# Substitutions in an antibody Fv against phosphoserine phosphatase

The target is phosphoserine phosphatase from an unclassified alphaproteobacterium: MVADMDSTIIENECIDELADAIGVGDVVADITERAMRGELEFDAALRERVNLLTGMSEGDLQQVFDDRIRLTNGAREFVQTLSANGVTCVLVSGGFTFFTSRVAEAVGFKANHANILEIVDGTLTGKVVEPILGADAKVQTMRKYMADLGIEADEVVAIGDGANDIPMLKAAGTGIAFCPKPIAAAAADHVIEKRDLREALYILGYSDADIVS

The starting Fv, with heavy (HC) and light (LC) chains each numbered sequentially: VH: DVQLQESGPSLVKPSQTLSLTCSVTGDSVNNDHWSWIRKFPGNRLEYMGFVARYIGPNYNPSLKSRISITRDTSKNQYYLDLNSVTTEDTATYYCANRKYGYWGQGTLVTVSA VL: DIVLTQSPATLSVTPGNSVSLSCRASQSVVVLLHWYQQKSHESPRLLIKYASKLMSGIPSRFSGSGSGTDFTLSINSVETEDFGMYFCQQYFALQVTFGGGTKLEIK

In silico complex, binder last:
Amino acid sequence: MVADMDSTIIENECIDELADAIGVGDVVADITERAMRGELEFDAALRERVNLLTGMSEGDLQQVFDDRIRLTNGAREFVQTLSANGVTCVLVSGGFTFFTSRVAEAVGFKANHANILEIVDGTLTGKVVEPILGADAKVQTMRKYMADLGIEADEVVAIGDGANDIPMLKAAGTGIAFCPKPIAAAAADHVIEKRDLREALYILGYSDADIVS
Amino acid sequence: DVQLQESGPSLVKPSQTLSLTCSVTGDSVNNDHWSWIRKFPGNRLEYMGFVARYIGPNYNPSLKSRISITRDTSKNQYYLDLNSVTTEDTATYYCANRKYGYWGQGTLVTVSA
Amino acid sequence: DIVLTQSPATLSVTPGNSVSLSCRASQSVVVLLHWYQQKSHESPRLLIKYASKLMSGIPSRFSGSGSGTDFTLSINSVETEDFGMYFCQQYFALQVTFGGGTKLEIK
């Protein structure tokens, strides 16, 4: 199982929470909108948004995580139930390892993959550690785990919410759109409209009795 | 509407601590970035620092050893403490919020023996 | 350490004419530049946020432009109430600095 973090495993968009905490949310939102209109490539938009975070400390990042980031309802049950049934659960994100590592530990993912914020002397430089994990990184990560585990696409579940998840959702044997944008909903095999990740377990054939609590 | 009002002493002796209060109405001191700025004779503005909810205090590096900015959400106030003042700290001190750019009226503080 | 250089230091204008005020940053501040007005015996007033976003209640004769290092505040058809000091401010890297100001005065 491969899952997106932002607006899927957590309730938040981490880049937006960081931007709001330092008062540049409007500027970050404009960059995101330009990228959605096709005026910026994924890598360029990521670099511009991360540049606006320059000067934040590790302590600031931790405080934003502790105070603002919230797990989606049923996230622990979803991941832990699959893990108890022998499913390898991997968290993938266009966001940052500072957050994905903490979320993966809290929920019980086996691994997490994301971009790395550059930190020098406890402070963000405004750069992402190269190479940047691009728009296709989620599907590439999924295929790497398929090869390592010796499984085919029909044995893979992918879950996400947005346009950037579409390649991953289509490549998996079971693609689940979680409270999705309309474009991601159209591309998925299943759509969950209730903000509860236990709904994904029911789609996969688990009962209430099977759910780890 | 958000309103800010500075209060505190108008005269402080060298080597003492300058302590000012900003009283805020119309918003919570827990909801924004709340700043101290000073204006020297000759119209030069200097940003001193801020407090915010989700990140730690941020101070002008030139003042970092002498400055503390704190808040009290129950009183809806935030504070400036500037230690070891000299005559060069004579200025009009303003409190301000970042989101709307509202400033207080300012309070002149003179550092003199 | 981002230095903001405002020019000119003083600008004399006849009411009804248009003016442009310059603010130049020593390094890129992207669009994190704000414009303030301060009249005699008053507190500074935020006119423009993020280089070009006009604040609510500010007359439409004010506009801002620029990004990176070069920024301009424009006032179309200056009115007598517009005379006073104008400051730019930047907020890049959580390090706030102000320009030295431009005094707008009657010619």

All structures and effects on binding described here are computer predictions, not measurements.

## CDR-L3 and CDR-H2

The first trial makes two substitutions in CDR-L3, LC Phe92Trp/Leu94Thr. The phenylalanine rests against target Asn51, and the leucine against target Ile22 and Met56. Together they are expected to hurt binding badly, and no reliable complex emerges. The indole may be too bulky, or threonine too short and polar for its greasy partners, but the two effects cannot be separated.

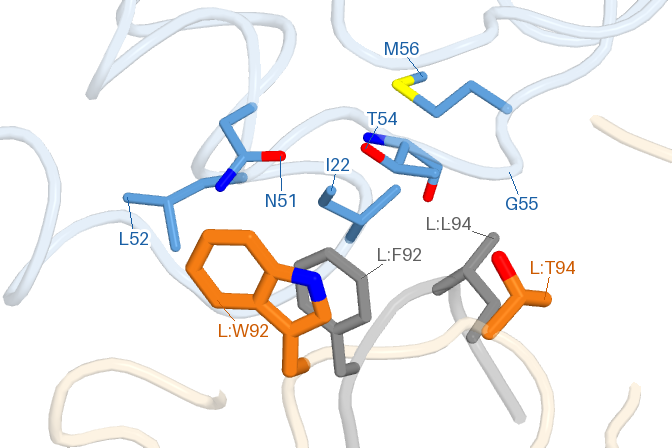
LC Phe92Trp/Leu94Thr laid onto the parent pose near target Ile22, Asn51 and Met56, with old side chains gray, new ones orange and the target blue. The close-ups each come from a single predicted structure, whose polar contacts are dashed; only those that persist from model to model count as bonds in the text.

HC Tyr54Asp removes a CDR-H2 ring that lies against Asp67 and Arg68 on a target helix. The prediction is a large loss, with no dependable pose. Aspartate might in principle pair with the arginine, but it gives up the ring's broad surface and could be repelled by target Asp67.

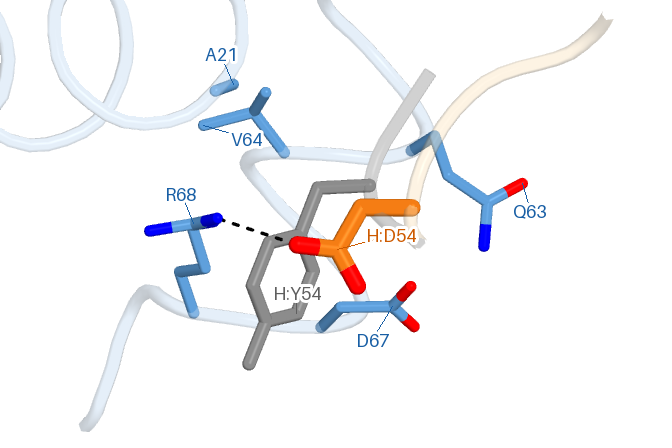
HC Tyr54Asp shown with target Gln63, Val64, Asp67 and Arg68.

LC Ala93Gly takes away a methyl group that touches Thr54 in a target loop. This is expected to help, and the variant becomes the parent sequence. The glycine only grazes target Thr54 and Gly55, while neighboring LC Leu94 gains a contact with target Gly55. Extra room or backbone freedom probably lets CDR-L3 settle against that loop.

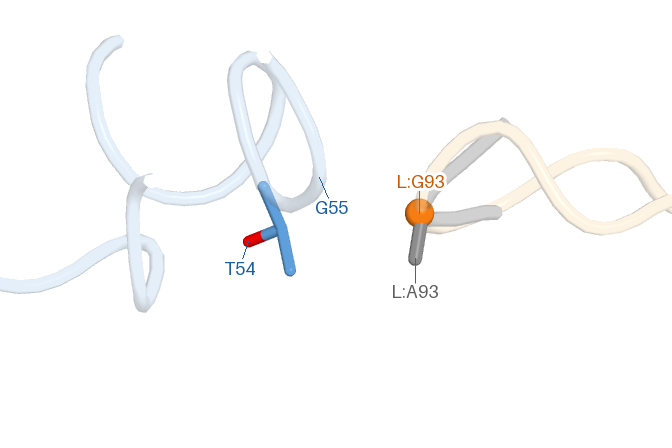
LC Ala93Gly beside target Thr54 and Gly55.

In CDR-H2, HC Ile55Ala shortens a side chain that reaches target Ala21, Ile22 and Asp60. Predicted binding suffers. Alanine keeps only the contact with Ala21, suggesting that isoleucine's nonpolar bulk is needed to span the two target helices.

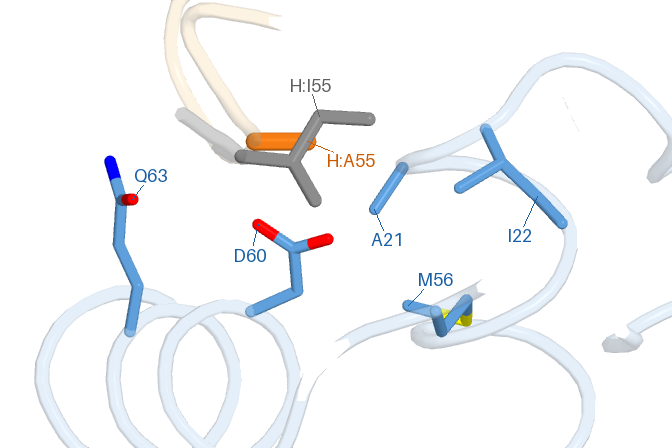
HC Ile55Ala with target Ala21, Ile22, Met56 and Asp60.

The next trial pairs HC Gly56Trp with LC Gly93Asp. The HC glycine hydrogen-bonds through its backbone to target Asp60, and the LC glycine skims target Thr54 and Gly55. The combination is expected to hurt severely and yields no trustworthy pose. Either new side chain could crowd a close approach.

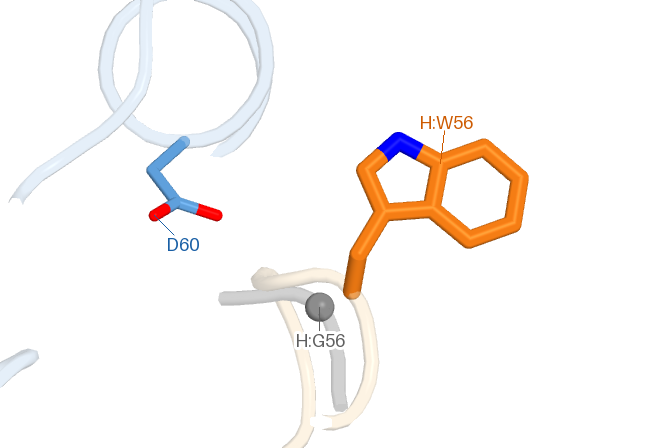
HC Gly56Trp laid onto the parent pose next to target Asp60.

LC Phe92Asn replaces the ring that, in the parent sequence, covers target Asn51 and Thr54. A steep drop in binding is predicted, and the Fv cannot be placed with confidence. Although both partners are polar, they seem better served by a broad face to lean on than by a small amide.

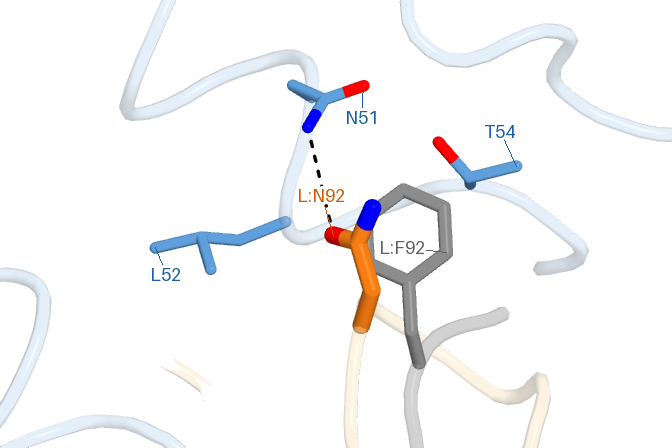
LC Phe92Asn near target Asn51, Leu52 and Thr54.

## Around target Ile22 and the Thr54 loop

HC Arg98Leu/LC Gly93Gln changes a CDR-H3 arginine that hydrogen-bonds to the backbone of target Ile22, along with the glycine beside target Thr54 and Gly55. This pair is expected to do serious harm, leaving no credible pose. Leucine cannot make that hydrogen bond and glutamine may crowd the loop, though their shares of the loss are unknown.

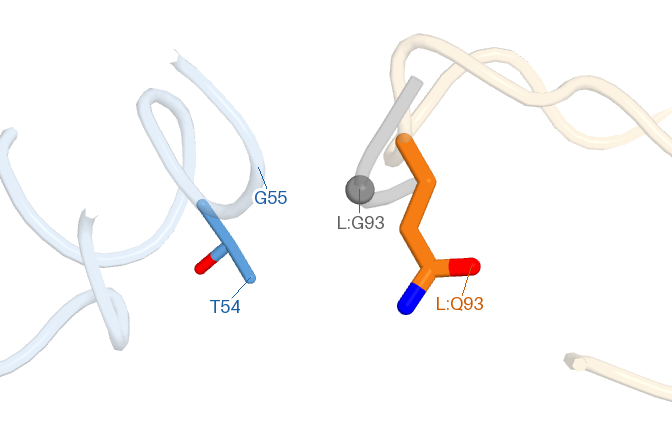
LC Gly93Gln laid onto the parent pose by target Thr54 and Gly55.

HC Gly56Ser/LC Gly93Glu returns to the two glycines, one bonded to target Asp60 and the other brushing target Thr54 and Gly55. Modelled binding falls sharply, again without a convincing complex. Serine is a modest addition, so the long, charged glutamate is the likelier cause, although neither is tested alone.

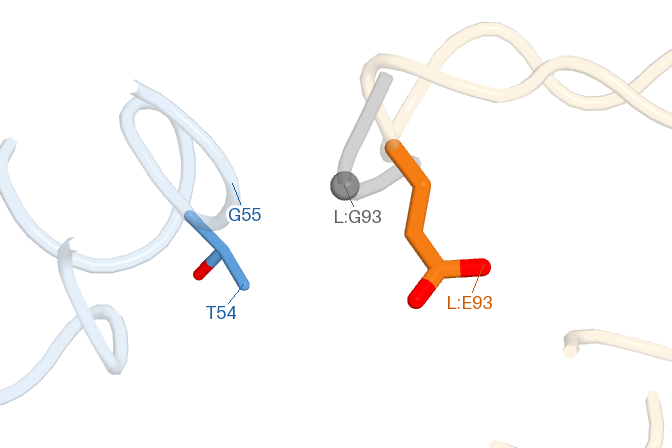
LC Gly93Glu overlaid on the parent pose, with target Thr54 and Gly55.

HC His33Phe/Arg98Met replaces two polar side chains. The CDR-H1 histidine hydrogen-bonds to the backbone of target Ala21 and leans on target Ile22, whose backbone the arginine binds. The pair is expected to help, and joins LC Gly93 in the parent sequence. Phenylalanine spreads over target Ala21, Ile22 and Gly23, while methionine makes no persistent contact. Nonpolar packing over this helix end may be worth more than the two hydrogen bonds, but the gain belongs to the pair.

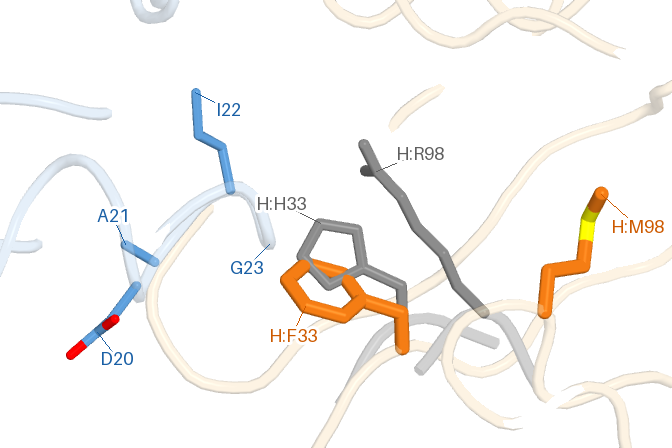
HC His33Phe/Arg98Met with target Asp20, Ala21, Ile22 and Gly23.

HC Ile55Thr/LC Leu94Ala alters two side chains that share target Ile22. The isoleucine also meets target Ala21 and Asp60, and the leucine target Gly55 and Met56. The expected damage is large, and no reliable pose is found. Shrinking both probably strips nonpolar cover from Ile22, in keeping with the earlier loss from alanine at HC 55.

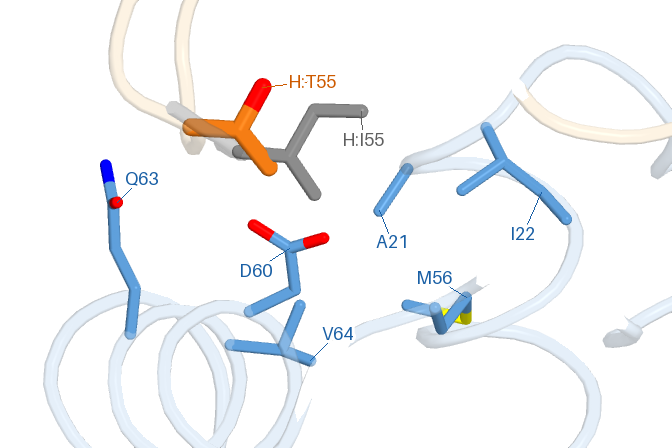
HC Ile55Thr laid onto the parent pose among target Ala21, Ile22, Met56 and Asp60.

LC Phe92Leu puts an aliphatic side chain in place of the ring on target Asn51 and Thr54. It is expected to hurt a great deal. Leucine makes only glancing contact with target Asn51 and Leu52. Taken with the asparagine result, this suggests that phenylalanine's reach and flat shape matter, beyond simple hydrophobicity.

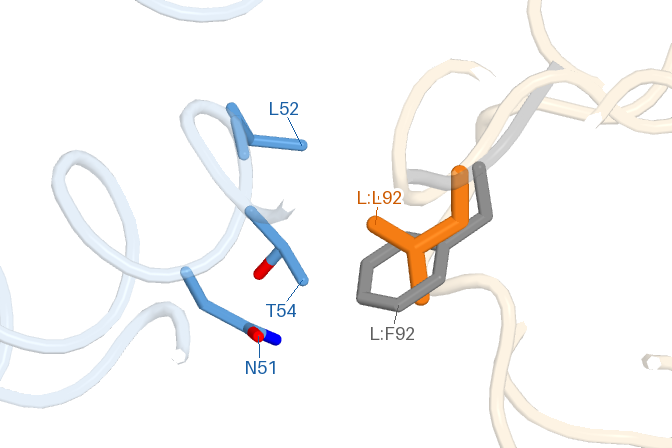
LC Phe92Leu against target Asn51, Leu52 and Thr54.

LC Gly93Ala restores the starting residue where glycine lightly touches target Thr54 and Gly55. In this parent sequence, the predicted penalty is heavy. The pose shifts, and alanine finds no lasting contact. HC Tyr54 leaves target Asp67, HC Gly56 loses its hydrogen bond to target Asp60, and LC Tyr50 loses its bond to the backbone of target Gly23. One methyl group seems enough to disturb how both chains sit, even though the starting design accommodated it.

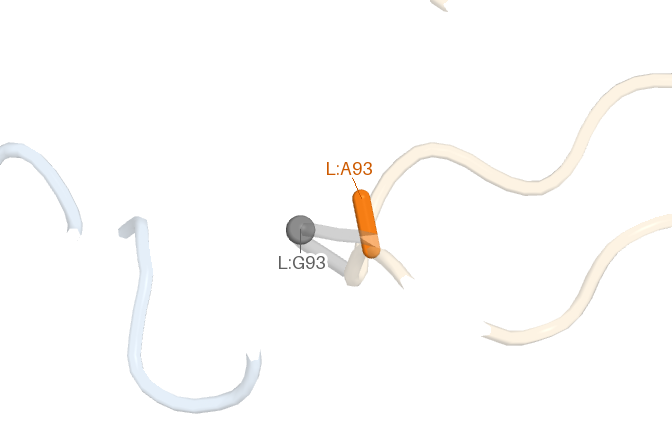
LC Gly93Ala with the parent binder laid onto the new pose, where no target residue is near enough to draw.

## The heavy chain and the helices at Ala21 and Asp60

HC Tyr54Gln exchanges the ring, now touching target Ala21 as well as Asp67 and Arg68, for a flexible amide. Binding is expected to weaken greatly, and no confident placement results. Since neutral glutamine fares much as aspartate did, loss of the ring explains both results better than charge repulsion does.

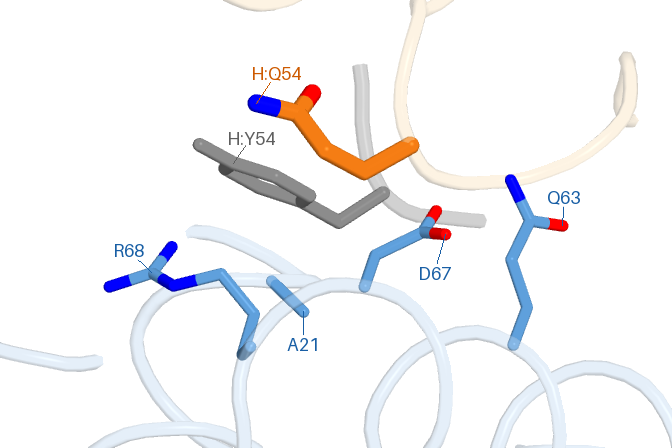
HC Tyr54Gln laid onto the parent pose near target Ala21, Asp67 and Arg68.

HC Gly56Ser/Tyr100Leu changes the glycine bonded to target Asp60 and a CDR-H3 tyrosine with no stable target contact. Little difference in binding is expected, and the parent sequence is kept. Serine preserves the backbone hydrogen bond, and leucine likewise makes no stable contact. This apparent tolerance of serine points further toward LC Glu93 in the earlier pairing, although the parent sequence differed then.

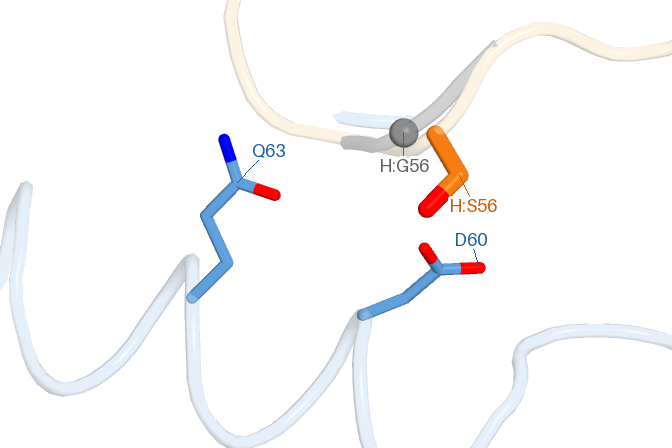
HC Gly56Ser beside target Asp60 and Gln63.

HC Phe33Asp/Gly56Ser combines that serine, at the Asp60 contact, with replacement of the ring over target Ala21, Ile22 and Gly23. This is expected to hurt. Serine again holds its backbone bond, but aspartate only brushes target Ala21, and HC Tyr54 loses its own contact there. The aspartate is probably responsible, being short, charged and poorly suited to a nonpolar patch.

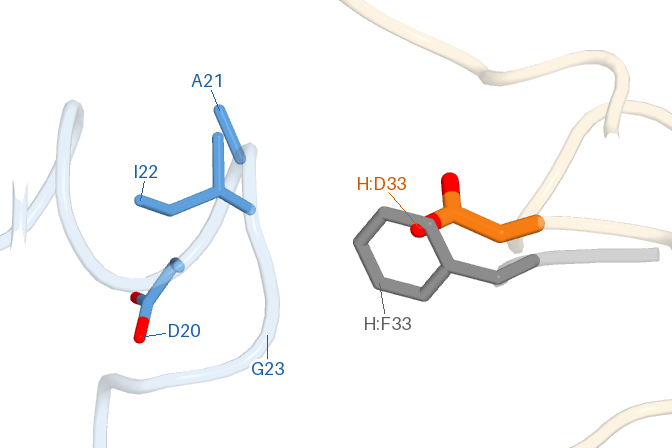
HC Phe33Asp with target Asp20, Ala21, Ile22 and Gly23.

HC Phe33Glu/LC Gly93Ser changes the same ring on target Ala21 to Gly23, plus the glycine next to target Thr54 and Gly55. A major loss is predicted, with no dependable complex. Both substitutions are suspect, since one puts an acid on the nonpolar patch and the other adds a side chain where even alanine was costly.

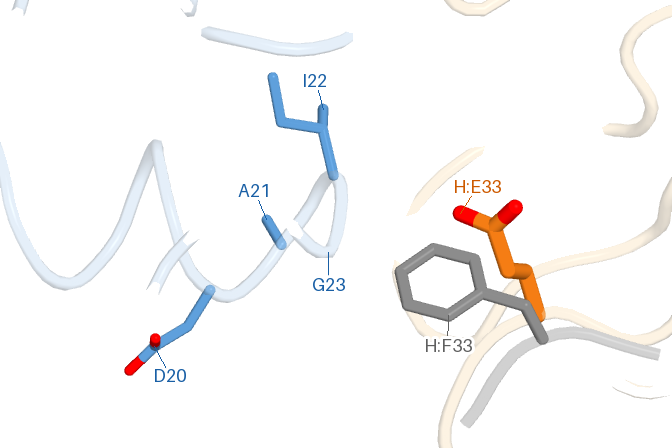
HC Phe33Glu laid onto the parent pose over target Asp20, Ala21, Ile22 and Gly23.

## What the target wants from a binder

The best design carries HC His33Phe/Arg98Met and LC Ala93Gly. It is predicted to bind far better than the starting Fv, with moderate confidence in the modelled interface.

Its sequence is: VH: DVQLQESGPSLVKPSQTLSLTCSVTGDSVNNDFWSWIRKFPGNRLEYMGFVARYIGPNYNPSLKSRISITRDTSKNQYYLDLNSVTTEDTATYYCANMKYGYWGQGTLVTVSA VL: DIVLTQSPATLSVTPGNSVSLSCRASQSVVVLLHWYQQKSHESPRLLIKYASKLMSGIPSRFSGSGSGTDFTLSINSVETEDFGMYFCQQYFGLQVTFGGGTKLEIK

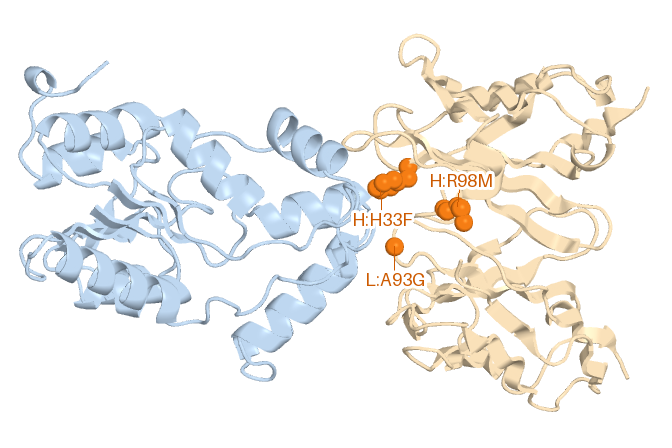
The whole final complex, with the target pale blue, the binder pale orange and side chains that differ from the start as orange spheres.

The predictions favor nonpolar cover around target Ala21 and Ile22: phenylalanine at HC 33, introduced together with methionine at HC 98, and full-sized aliphatic residues at HC Ile55 and LC Leu94, though that leucine was only changed in pairs. They also favor aromatic rings on the flanking polar surfaces, with HC Tyr54 on target Asp67 and Arg68, and LC Phe92 on target Asn51 and Thr54. Glycine is preferred at LC 93, while HC 56 can apparently reach target Asp60 through the backbone of either glycine or serine.

Other modelled contacts went untested. LC Val30, Val31 and Leu32 cover target Val24, Val27 and Leu52 between them, and LC Tyr50 and Tyr91 hydrogen-bond to the backbones of target Gly23 and Ile22, respectively.

The predictions argue against acids at HC 33, shortening HC Ile55, trading the rings at HC 54 or LC 92 for smaller side chains, and adding any of the tested side chains at LC 93.